# Side-chain swaps in a nanobody against an Enterobacterales lipoprotein

The starting design is a 122-residue nanobody modelled against a lipoprotein from Enterobacterales. It sits mainly on two of its binding loops, CDR2 and CDR3, which cover a patch of target strands and loops.

Target sequence: MKTLNFLSRAAVIGSAFGLLCGCDNRPDRTLSPREEAKWVTVTFRVPEGITLKPAELLYRSEQCKSVRYNSSNEPHNIPGYNDVEQPFSSQDGSDSRRLRVAVDGGGSCHWQLNSLMVSFRIAGDNPLVKGKEVIDTSYIFDFGDYGLSDGYGTGRAKAFGGEQLALKTDFFPMVVHHIDNKLDLSLFGGDTGREQWRRRYKIVNAKRIDIEPQIHLTKVVELVPPAIRPGNLTATYPDGSSEEIPYIYPDYNKLLSMK

Starting nanobody: EVQLVESGGGLVQPGGSLTLSCAASGFDVSIGTMAWYRQAPGKKRELVAGIAFYSDTRYMDSVKGRFTISRDNAKNSVYLQMNSLRAEDTAVYYCARSNYLDLDDESKYDSWGQGTLVTVSS

In silico complex, binder last:
Amino acid sequence: MKTLNFLSRAAVIGSAFGLLCGCDNRPDRTLSPREEAKWVTVTFRVPEGITLKPAELLYRSEQCKSVRYNSSNEPHNIPGYNDVEQPFSSQDGSDSRRLRVAVDGGGSCHWQLNSLMVSFRIAGDNPLVKGKEVIDTSYIFDFGDYGLSDGYGTGRAKAFGGEQLALKTDFFPMVVHHIDNKLDLSLFGGDTGREQWRRRYKIVNAKRIDIEPQIHLTKVVELVPPAIRPGNLTATYPDGSSEEIPYIYPDYNKLLSMK
Amino acid sequence: EVQLVESGGGLVQPGGSLTLSCAASGFDVSIGTMAWYRQAPGKKRELVAGIAFYSDTRYMDSVKGRFTISRDNAKNSVYLQMNSLRAEDTAVYYCARSNYLDLDDESKYDSWGQGTLVTVSS
């Protein structure tokens, strides 16, 4: 499991914490949006050969705080943390999937949507998957300022102020060889450290997010570790050309020229 | 805001063991290079152990055979198992992340934790 997973983190932290501690002091995680709540609609057009996962929602609460401990083991409060998983619904037998997400999550803690993550992967019956660990690819939408604002600290969420966000990111299968003979398979959609995120946005005002990923399943890039270590990866592109790279990502613009 | 959170530091006797943990949020520890650095008072921050994107590991000479770096993708965490601790291992230990493959180039690490103090004394 290699994707950022709000629900896995919340389930691990919240469930273990609550069950072991008798749970009397846990925040009420119930969502109960009011009639006047703001909502965002997310649609995802599922390409052939792709599996869409349930969306992962991170809610925060200023009213219901969580206790954390600093490096000196001293307690302090942070806004409450509430991961929620929400599946997409089908639309009329089409490849379109729809999700309505409450921005104002309500409940006794007045939960507010902080982040929404939409994850997908190459479907397990695709021959590319054989012998490989499949890694999820995600779009991330930040509505609040707390938590995941910087991603890996290498990129920034792109601000979007409009009411409708439409995304057609190009993705290429990427196979990473590890020195222990393991193989990873992911969908590479851009360099989070050197290029603008094409998959992470700060949402100011959007009411609709429409996602249609462009998956180039025949255009595989391979990354092979150096024979003499430490050293550079060798990236081999769909046209058979190769380059040594000192970095974890191949040249996305080169891949775009081959789609 | 902090994307890497170290824990597990503390006071330990020489010859003892500690496990440091680095919990990541906002990114996947399997995508990138992860490292532990340390800084003793009055000294430069130095690489202790690193695990490259393609899973190769490297250790500073003084900790080889005593320390082990690992990552757990399910918990989105990186660990440093420290055995046979010595007074010279006393330092603040930092977790760090990079998209570059050179484990030794501190300037290429773009995310750093706040550190956890390890004190080794009798």
């Amino acid at each position: 499991m290699k994707t950022l997973n709000f629900l896995s983190r919340a389930a691990v932290i919240g469930s273990a914490f609550g069950l072991l501690c008798g749970c009397d002091n846990r925040p009420d995680r119930t969502l109960s949006p009011r009639e006047e709540a703001k909502w965002v609609t997310v649609t995802f057009r599922v390409p052939e050969g792709i599996t869409l996962k349930p969306a992962e929602l991170l809610y925060r609460s200023e009213q219901c705080k969580s206790v954390r401990y600093n490096s000196s083991n001293e307690p302090h409060n942070i806004p409450g943390y509430n991961d929620v998983e929400q599946p997409f619904s089908s639309q009329d037998g089409s490849d379109s999937r729809r999700l309505r997400v409450a921005v104002d999550g309500g409940g006794s803690c007045h939960w507010q949507l902080n982040s929404l993550m939409v994850s997908f992967r190459i479907a397990g019956d695709n021959p590319l998957v054989k012998g490989k660990e499949v890694i999820d690819t995600s779009y991330i939408f930040d509505f609040g300022d707390y938590g995941l604002s910087d991603g890996y600290g290498t990129g920034r969420a792109k601000a979007f102020g409009g009411e409708q966000l439409a995304l057609k990111t190009d993705f290429f299968p990427m196979v990473v060889h590890h020195i222990d003979n393991k193989l990873d398979l992911s969908l590479f959609g851009g360099d989070t450290g050197r290029e603008q995120w094409r998959r992470r946005y700060k949402i100011v005002n959007a009411k609709r997010i429409d996602i249609e990923p462009q998956i180039h399943l025949t255009k595989v890039v391979e990354l092979v570790p150096p024979a003499i270590r430490p050293g550079n990866l060798t990236a081999t592109y769909p046209d058979g050309s190769s380059e040594e790279i000192p970095y974890i990502y191949p040249d996305y613009n080169k891949l775009l020229s081959m789609k | 805001e902090v994307q890497l959170v170290e824990s597990g530091g503390g006071l330990v006797q020489p010859g003892g063991s500690l496990t440091l943990s680095c919990a990541a949020s906002g990114f996947d520890v399997s995508i990138g290079t992860m490292a532990w650095y340390r800084q003793a008072p009055g000294k430069k921050r130095e690489l202790v152990a690193g695990i490259a994107f393609y899973s190769d590991t490297r250790y500073m000479d003084s900790v080889k055979g005593r320390f082990t770096i690992s990552r757990d993708n399910a918990k989105n965490s990186v660990y440093l198992q420290m055995n046979s601790l010595r007074a010279e291992d006393t330092a603040v230990y930092y977790c760090a992340r990079s998209n570059y493959l050179d484990l030794d180039d501190e300037s290429k690490y773009d995310s750093w934790g706040q550190g956890t103090l390890v004190t080794v004394s009798s």

Residues are numbered sequentially along each chain, not by an antibody scheme. In CDR2, Phe53 lies against target Val176, Leu233 and Ile248, while Tyr54 and Ser55 hydrogen-bond to target Ile179 and His178, respectively. In CDR3, Asn99, Tyr100 and Leu101 gather around the target loop from Pro246 to Ile248. All structures and binding effects here are computed estimates that experiments would have to confirm.

Each variant is built on the baseline, the best design so far, and compared with it.

## Asp110 to Leu

Swapping CDR3 Asp110 to Leu sends computed binding far down. The aspartate only grazes target Tyr152, yet with leucine the nanobody has no reliable modelled placement. So light a contact does not explain the loss, and the starting design remains the baseline.

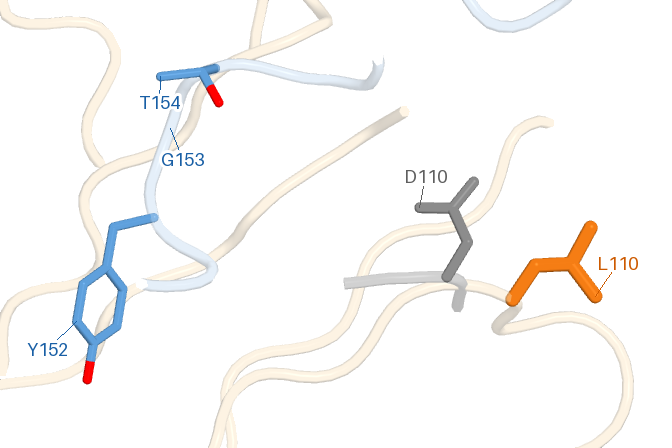
Asp110 to Leu beside target Tyr152, Gly153 and Thr154, with the old side chain gray, the new one orange and target residues blue. Dashes in these pictures mark polar contacts in a single prediction; the text follows the consensus of the predictions, so the two can differ.

## Ile31 to Phe, Ala52 to Val and Asn99 to Leu

The variant combining Ile31 to Phe, Ala52 to Val and Asn99 to Leu is superior by the score. The nanobody shifts, and position 31 in CDR1 trades target Tyr249 for Ile135, Met174 and Ser186. Leu99 keeps the backbone hydrogen bond to target Ile248 but loses the bond to Tyr247, while position 52 has no lasting contact before or after. Elsewhere, Phe53 reaches target Leu223 and Tyr54 reaches target Arg229. No single swap can take the credit, and all three enter the baseline.

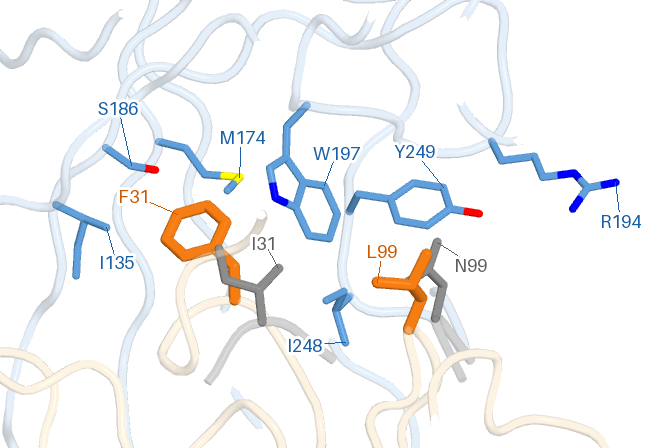
Asn99 to Leu and Ile31 to Phe, with target Ile135, Met174, Ser186, Ile248 and Tyr249.

## Tyr54 to Leu, Leu99 to Thr and Tyr100 to Arg

With Tyr54 to Leu, Leu99 to Thr and Tyr100 to Arg together, computed binding drops steeply. In the baseline, Tyr54 nestles among target Ile179, Pro225, Pro226, Arg229 and Leu233, Leu99 meets target Ile248, and Tyr100 rests on target Tyr247. The variant cannot be placed with confidence. Removing an aromatic ring from both loops is a plausible cause, though the swaps are not separated.

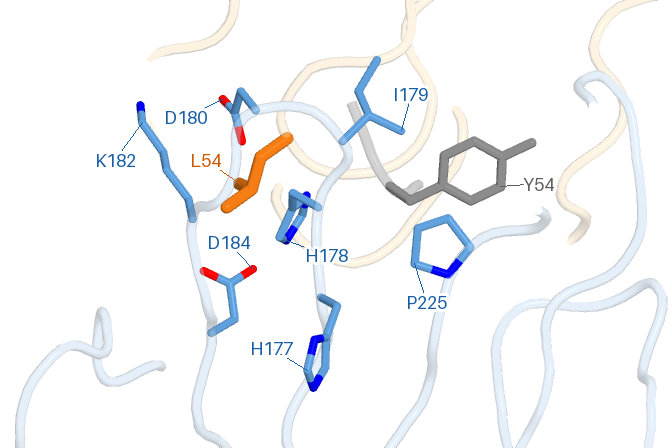
Tyr54 to Leu, laid onto the baseline's pose, near target His178, Ile179 and Pro225.

## Tyr100 to Ser

Changing Tyr100 to Ser gives a variant that is inferior by the score. Serine gives up the packing on target Tyr247 and merely brushes Pro246. The nanobody moves, and its Leu101 loses a backbone hydrogen bond to target Pro246. Contact between the two tyrosines may help hold this stretch of CDR3 in place.

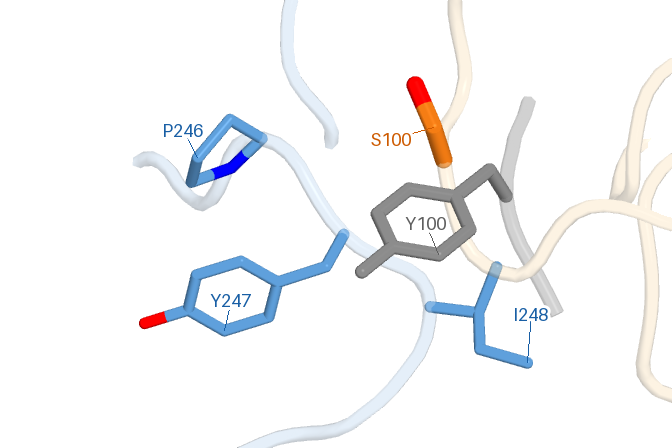
Tyr100 to Ser against target Pro246, Tyr247 and Ile248.

## Phe27 to Ile, Phe31 to Gly and Glu106 to Asp

Computed binding is about the same after Phe27 to Ile, Phe31 to Gly and Glu106 to Asp, so the baseline stays. Positions 27 and 106 make no persistent target contact in either form. Glycine forfeits the ring's packing on target Ile135, Met174 and Ser186. In the shifted pose, Leu99 gains target Tyr247 and Phe53 loses target Leu223. The even result suggests that a ring at position 31 is dispensable.

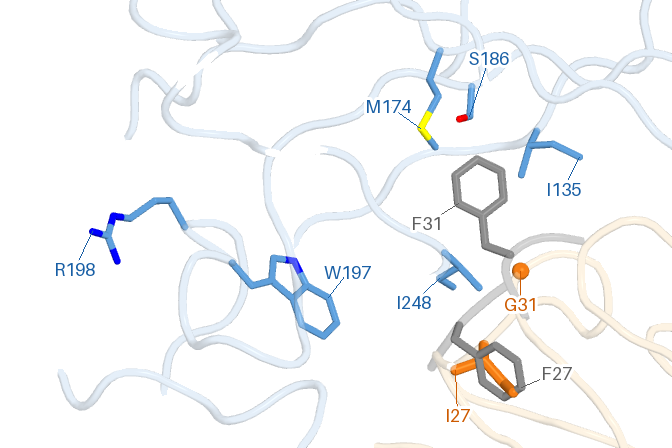
Phe31 to Gly and Phe27 to Ile, with target Ile135, Met174, Ser186 and Ile248.

## Phe31 to Ile and Tyr100 to Arg

Pairing Phe31 to Ile with Tyr100 to Arg is far inferior by the score. The pose changes, leaving Ile31 in only faint contact with target Ile248, although Arg100 still lies against target Tyr247. A flexible, positively charged chain may be a poor substitute for the tyrosine ring, but this pair alone cannot assign the blame.

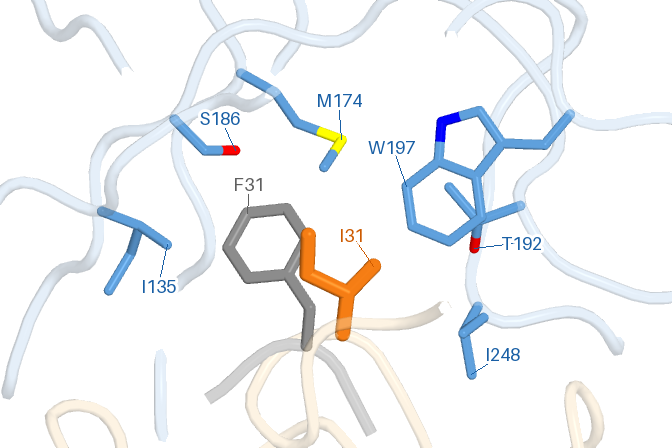
Phe31 to Ile among target Ile135, Met174, Ser186 and Ile248.

## Leu101 to Lys

Computed binding goes down sharply when Leu101 is swapped to Lys. Leucine fits against target Asn232, Leu233, Pro246 and Tyr247, and its backbone bonds to Pro246. With lysine, no dependable pose emerges. This largely nonpolar site probably offers a charged amine little in return for the water it must shed.

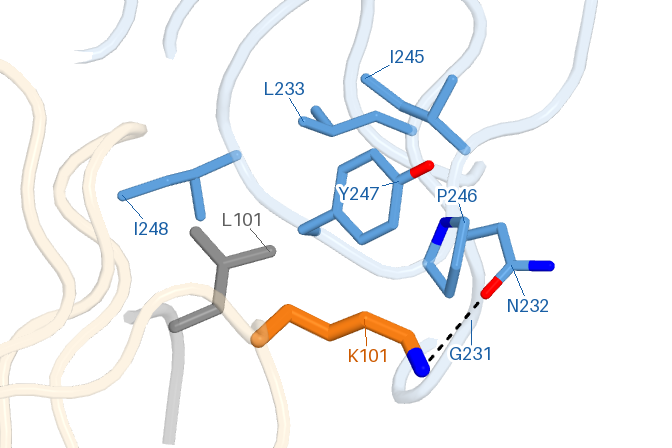
Leu101 to Lys beside target Asn232, Leu233, Pro246 and Tyr247.

## Ser55 to Glu

The Ser55 to Glu variant is much inferior by the score. Glutamate still touches target His178 but lacks serine's hydrogen bond to it. As the nanobody resettles, Tyr54 bonds to the backbone of target Gly231, Leu99 picks up target Tyr247, and Phe53 leaves target Leu223. The longer, charged side chain seems ill suited to a spot where a short hydroxyl reaches its partner.

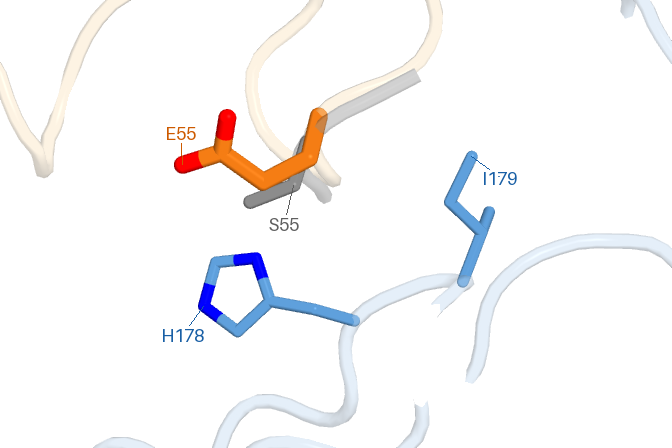
Ser55 to Glu next to target His178 and Ile179.

## Phe53 to Ser and Arg58 to Ala

Together, Phe53 to Ser and Arg58 to Ala bring a large fall in computed binding. The phenyl ring spans target Val176, Leu223, Leu233 and Ile248, whereas serine reaches only Ile248. The pose shifts, with Tyr54 losing target Arg229 and Leu99 gaining target Tyr247. Since position 58 has no stable contact either way, the lost hydrophobic packing is the likelier cause, though it is not isolated.

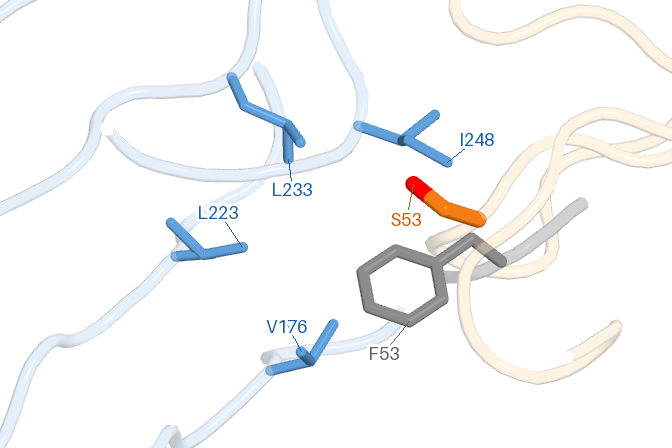
Phe53 to Ser facing target Val176, Leu223, Leu233 and Ile248.

## Ser30 to Arg and Leu99 to Asn

With Ser30 to Arg and Leu99 to Asn, computed binding goes up. Serine hardly reaches target Ile135, but in the adjusted pose arginine lies along it and forms a salt bridge with target Glu133. Asn99, the starting residue, recovers its hydrogen bond to target Tyr247 and keeps the backbone bond to Ile248. Each swap adds a well-matched polar interaction, so either or both may contribute. Both are carried forward.

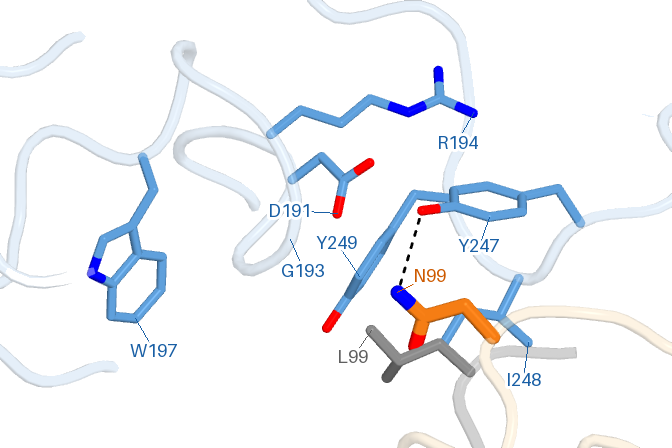
Leu99 to Asn near target Tyr247, Ile248 and Tyr249.

## Tyr54 to Leu

On its own, Tyr54 to Leu is far inferior by the score. Tyrosine here hydrogen-bonds to the target backbone at Ile179 and Gly231. Leucine finds packing on target Val176, His178, Pro225 and Leu233, but both bonds vanish, and the displaced Ser55 loses its hold on target His178. Hydrophobicity alone seems insufficient, and the tyrosine's shape may set the position of the loop.

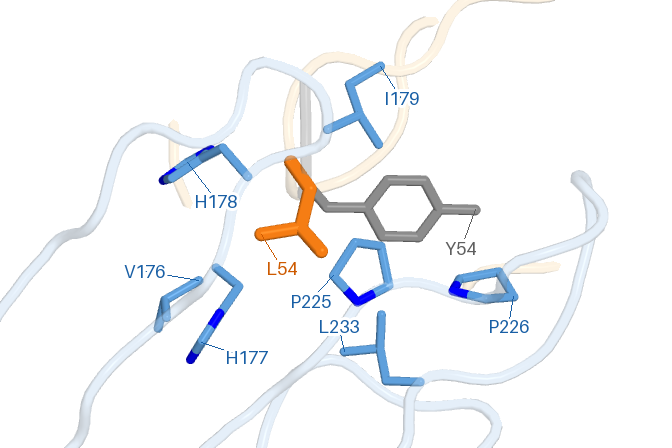
Tyr54 to Leu among target Val176, His178, Ile179, Pro225 and Leu233.

## Phe31 to Ile

The single swap of Phe31 to Ile is superior by the score and joins the baseline. Isoleucine keeps target Ile135 and exchanges Ser186 for Tyr249. Nanobody Asp28 also settles on target Ile135, and framework Leu117 gains a backbone hydrogen bond with target Ser71. The smaller, branched side chain may allow a closer fit. This result points to Arg100 as the liability in the earlier pair, although the baseline has since changed.

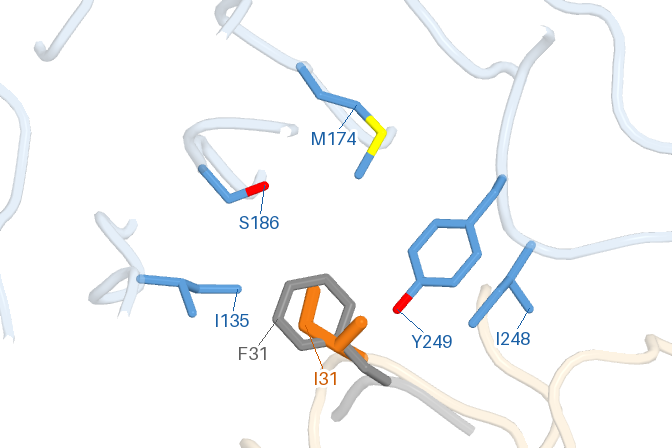
Phe31 to Ile with target Ile135, Ser186 and Tyr249.

## Gly32 to Asp and Ser111 to Thr

Swapping Gly32 to Asp and Ser111 to Thr lowers computed binding greatly. Both positions stay at the fringe of the interface, 32 near target Ile248 and 111 near target Tyr152. The losses appear in neighbouring CDR1 residues: Asp28 and Arg30 come off target Ile135, and Ile31 comes off target Tyr249. The loop may need glycine's small size or backbone freedom, but Thr111 could also contribute.

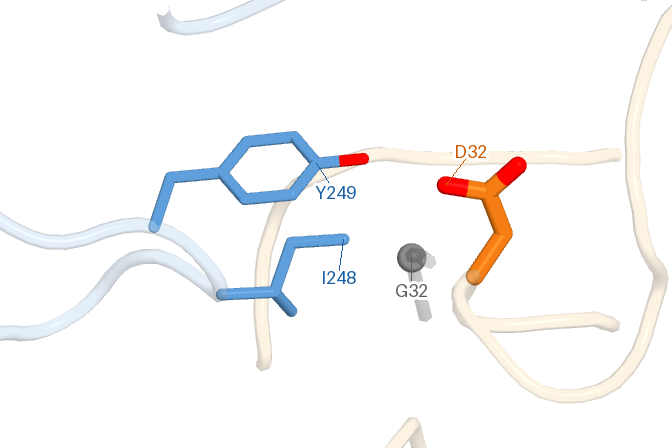
Gly32 to Asp beside target Ile248 and Tyr249.

## Asp28 to Ser, Phe53 to Leu and Asp56 to Arg

A variant carrying Asp28 to Ser, Phe53 to Leu and Asp56 to Arg is inferior by the score, and by a wide margin. It yields no trustworthy pose, so only the old contacts offer clues. Asp28 touches target Ile135, Phe53 covers the hydrophobic patch, and Asp56 forms a salt bridge with target Arg229. Reversing that charge could turn attraction into repulsion, and leucine may cover the patch less fully.

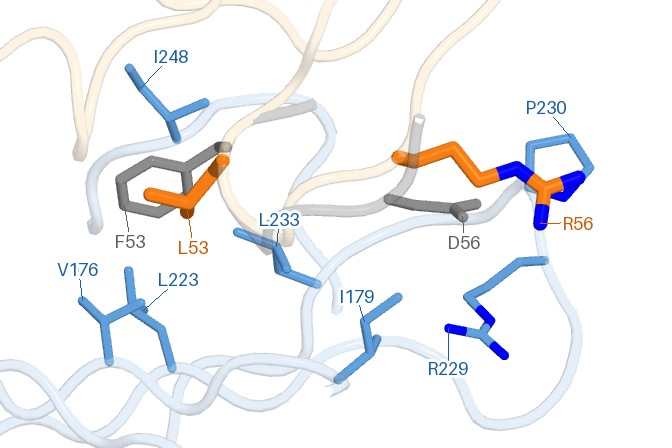
Phe53 to Leu and Asp56 to Arg, with target Val176, Ile179, Arg229, Leu233 and Ile248.

## Gly32 to Ala and Tyr54 to Trp

Computed binding goes far down with Gly32 to Ala and Tyr54 to Trp. Alanine, like glycine, only skims target Ile248. Tryptophan retains most of tyrosine's contacts, losing target Arg229 and adding a backbone hydrogen bond to target His178. Elsewhere, Asp28 and Ser55 lose their packing, and Leu117 loses its bond to target Ser71. Extra bulk at either site could disturb the fit, but the contacts do not clearly explain so large a drop.

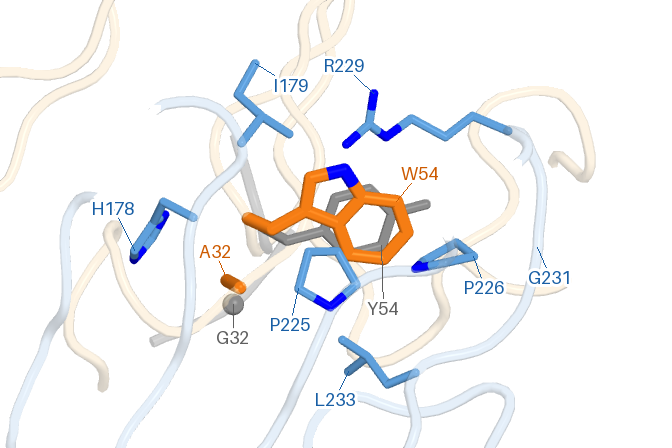
Tyr54 to Trp and Gly32 to Ala, with target His178, Ile179, Pro225, Pro226 and Arg229.

## Phe53 to Tyr

Changing Phe53 to Tyr leaves the design essentially level by the score, and the baseline keeps phenylalanine. Both rings cover target Val176, Leu233 and Ile248. Tyr53 adds a backbone hydrogen bond to target His178 without evident benefit, which suggests that the shared ring does the work.

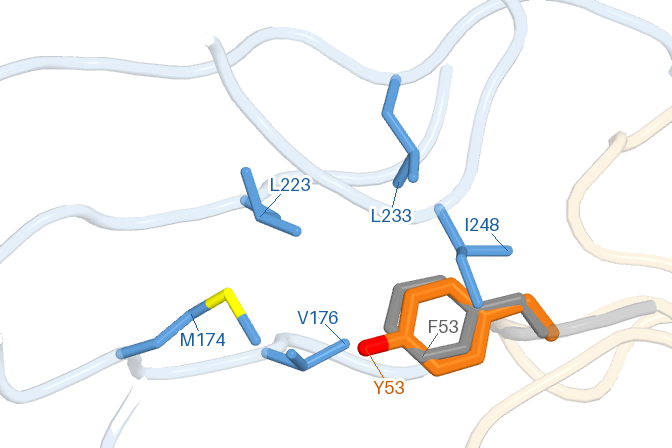
Phe53 to Tyr against target Val176, Leu233 and Ile248.

## The resulting design: Ser30 to Arg and Ala52 to Val

The best design overall is the baseline set by the lone Phe31 to Ile swap.

Final nanobody: EVQLVESGGGLVQPGGSLTLSCAASGFDVRIGTMAWYRQAPGKKRELVAGIVFYSDTRYMDSVKGRFTISRDNAKNSVYLQMNSLRAEDTAVYYCARSNYLDLDDESKYDSWGQGTLVTVSS

It is far superior to the start by the score, and its interface is predicted with confidence. Because positions 31 and 99 return to their starting residues, it differs only by Arg30 and Val52. Arg30 supplies a new salt bridge, while any effect of Val52 is presumably indirect. Neither swap is tested alone.

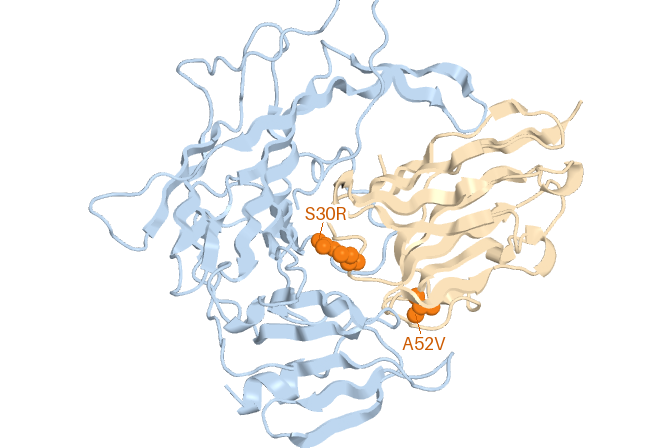
The whole final complex, with the target pale blue, the nanobody pale orange and the side chains that differ from the start as orange spheres.

## What this target wants from a binder

The predictions favor an interface carried by CDR2 and CDR3. In CDR2, they call for Phe or Tyr at 53 over target Val176, Leu233 and Ile248, and for tyrosine at 54 against target Ile179, Pro225 and Pro226. A small hydroxyl at 55 suits target His178, and an acid at 56 complements target Arg229. In CDR3, Asn99, aromatic Tyr100 and hydrophobic Leu101 engage the target loop from Pro246 to Ile248. CDR1 adds Arg30 opposite target Glu133 and a branched Ile31 between target Ile135 and Tyr249.

Single swaps predict weaker binding with leucine at 54 or 110, glutamate at 55, serine at 100 and lysine at 101. Combined swaps argue, less directly, against losing the ring at 53, placing arginine at 56 or 100, and replacing Gly32. The predictions also favor caution with lightly touching residues such as the nanobody's Asp110, which can matter far more than their contacts suggest.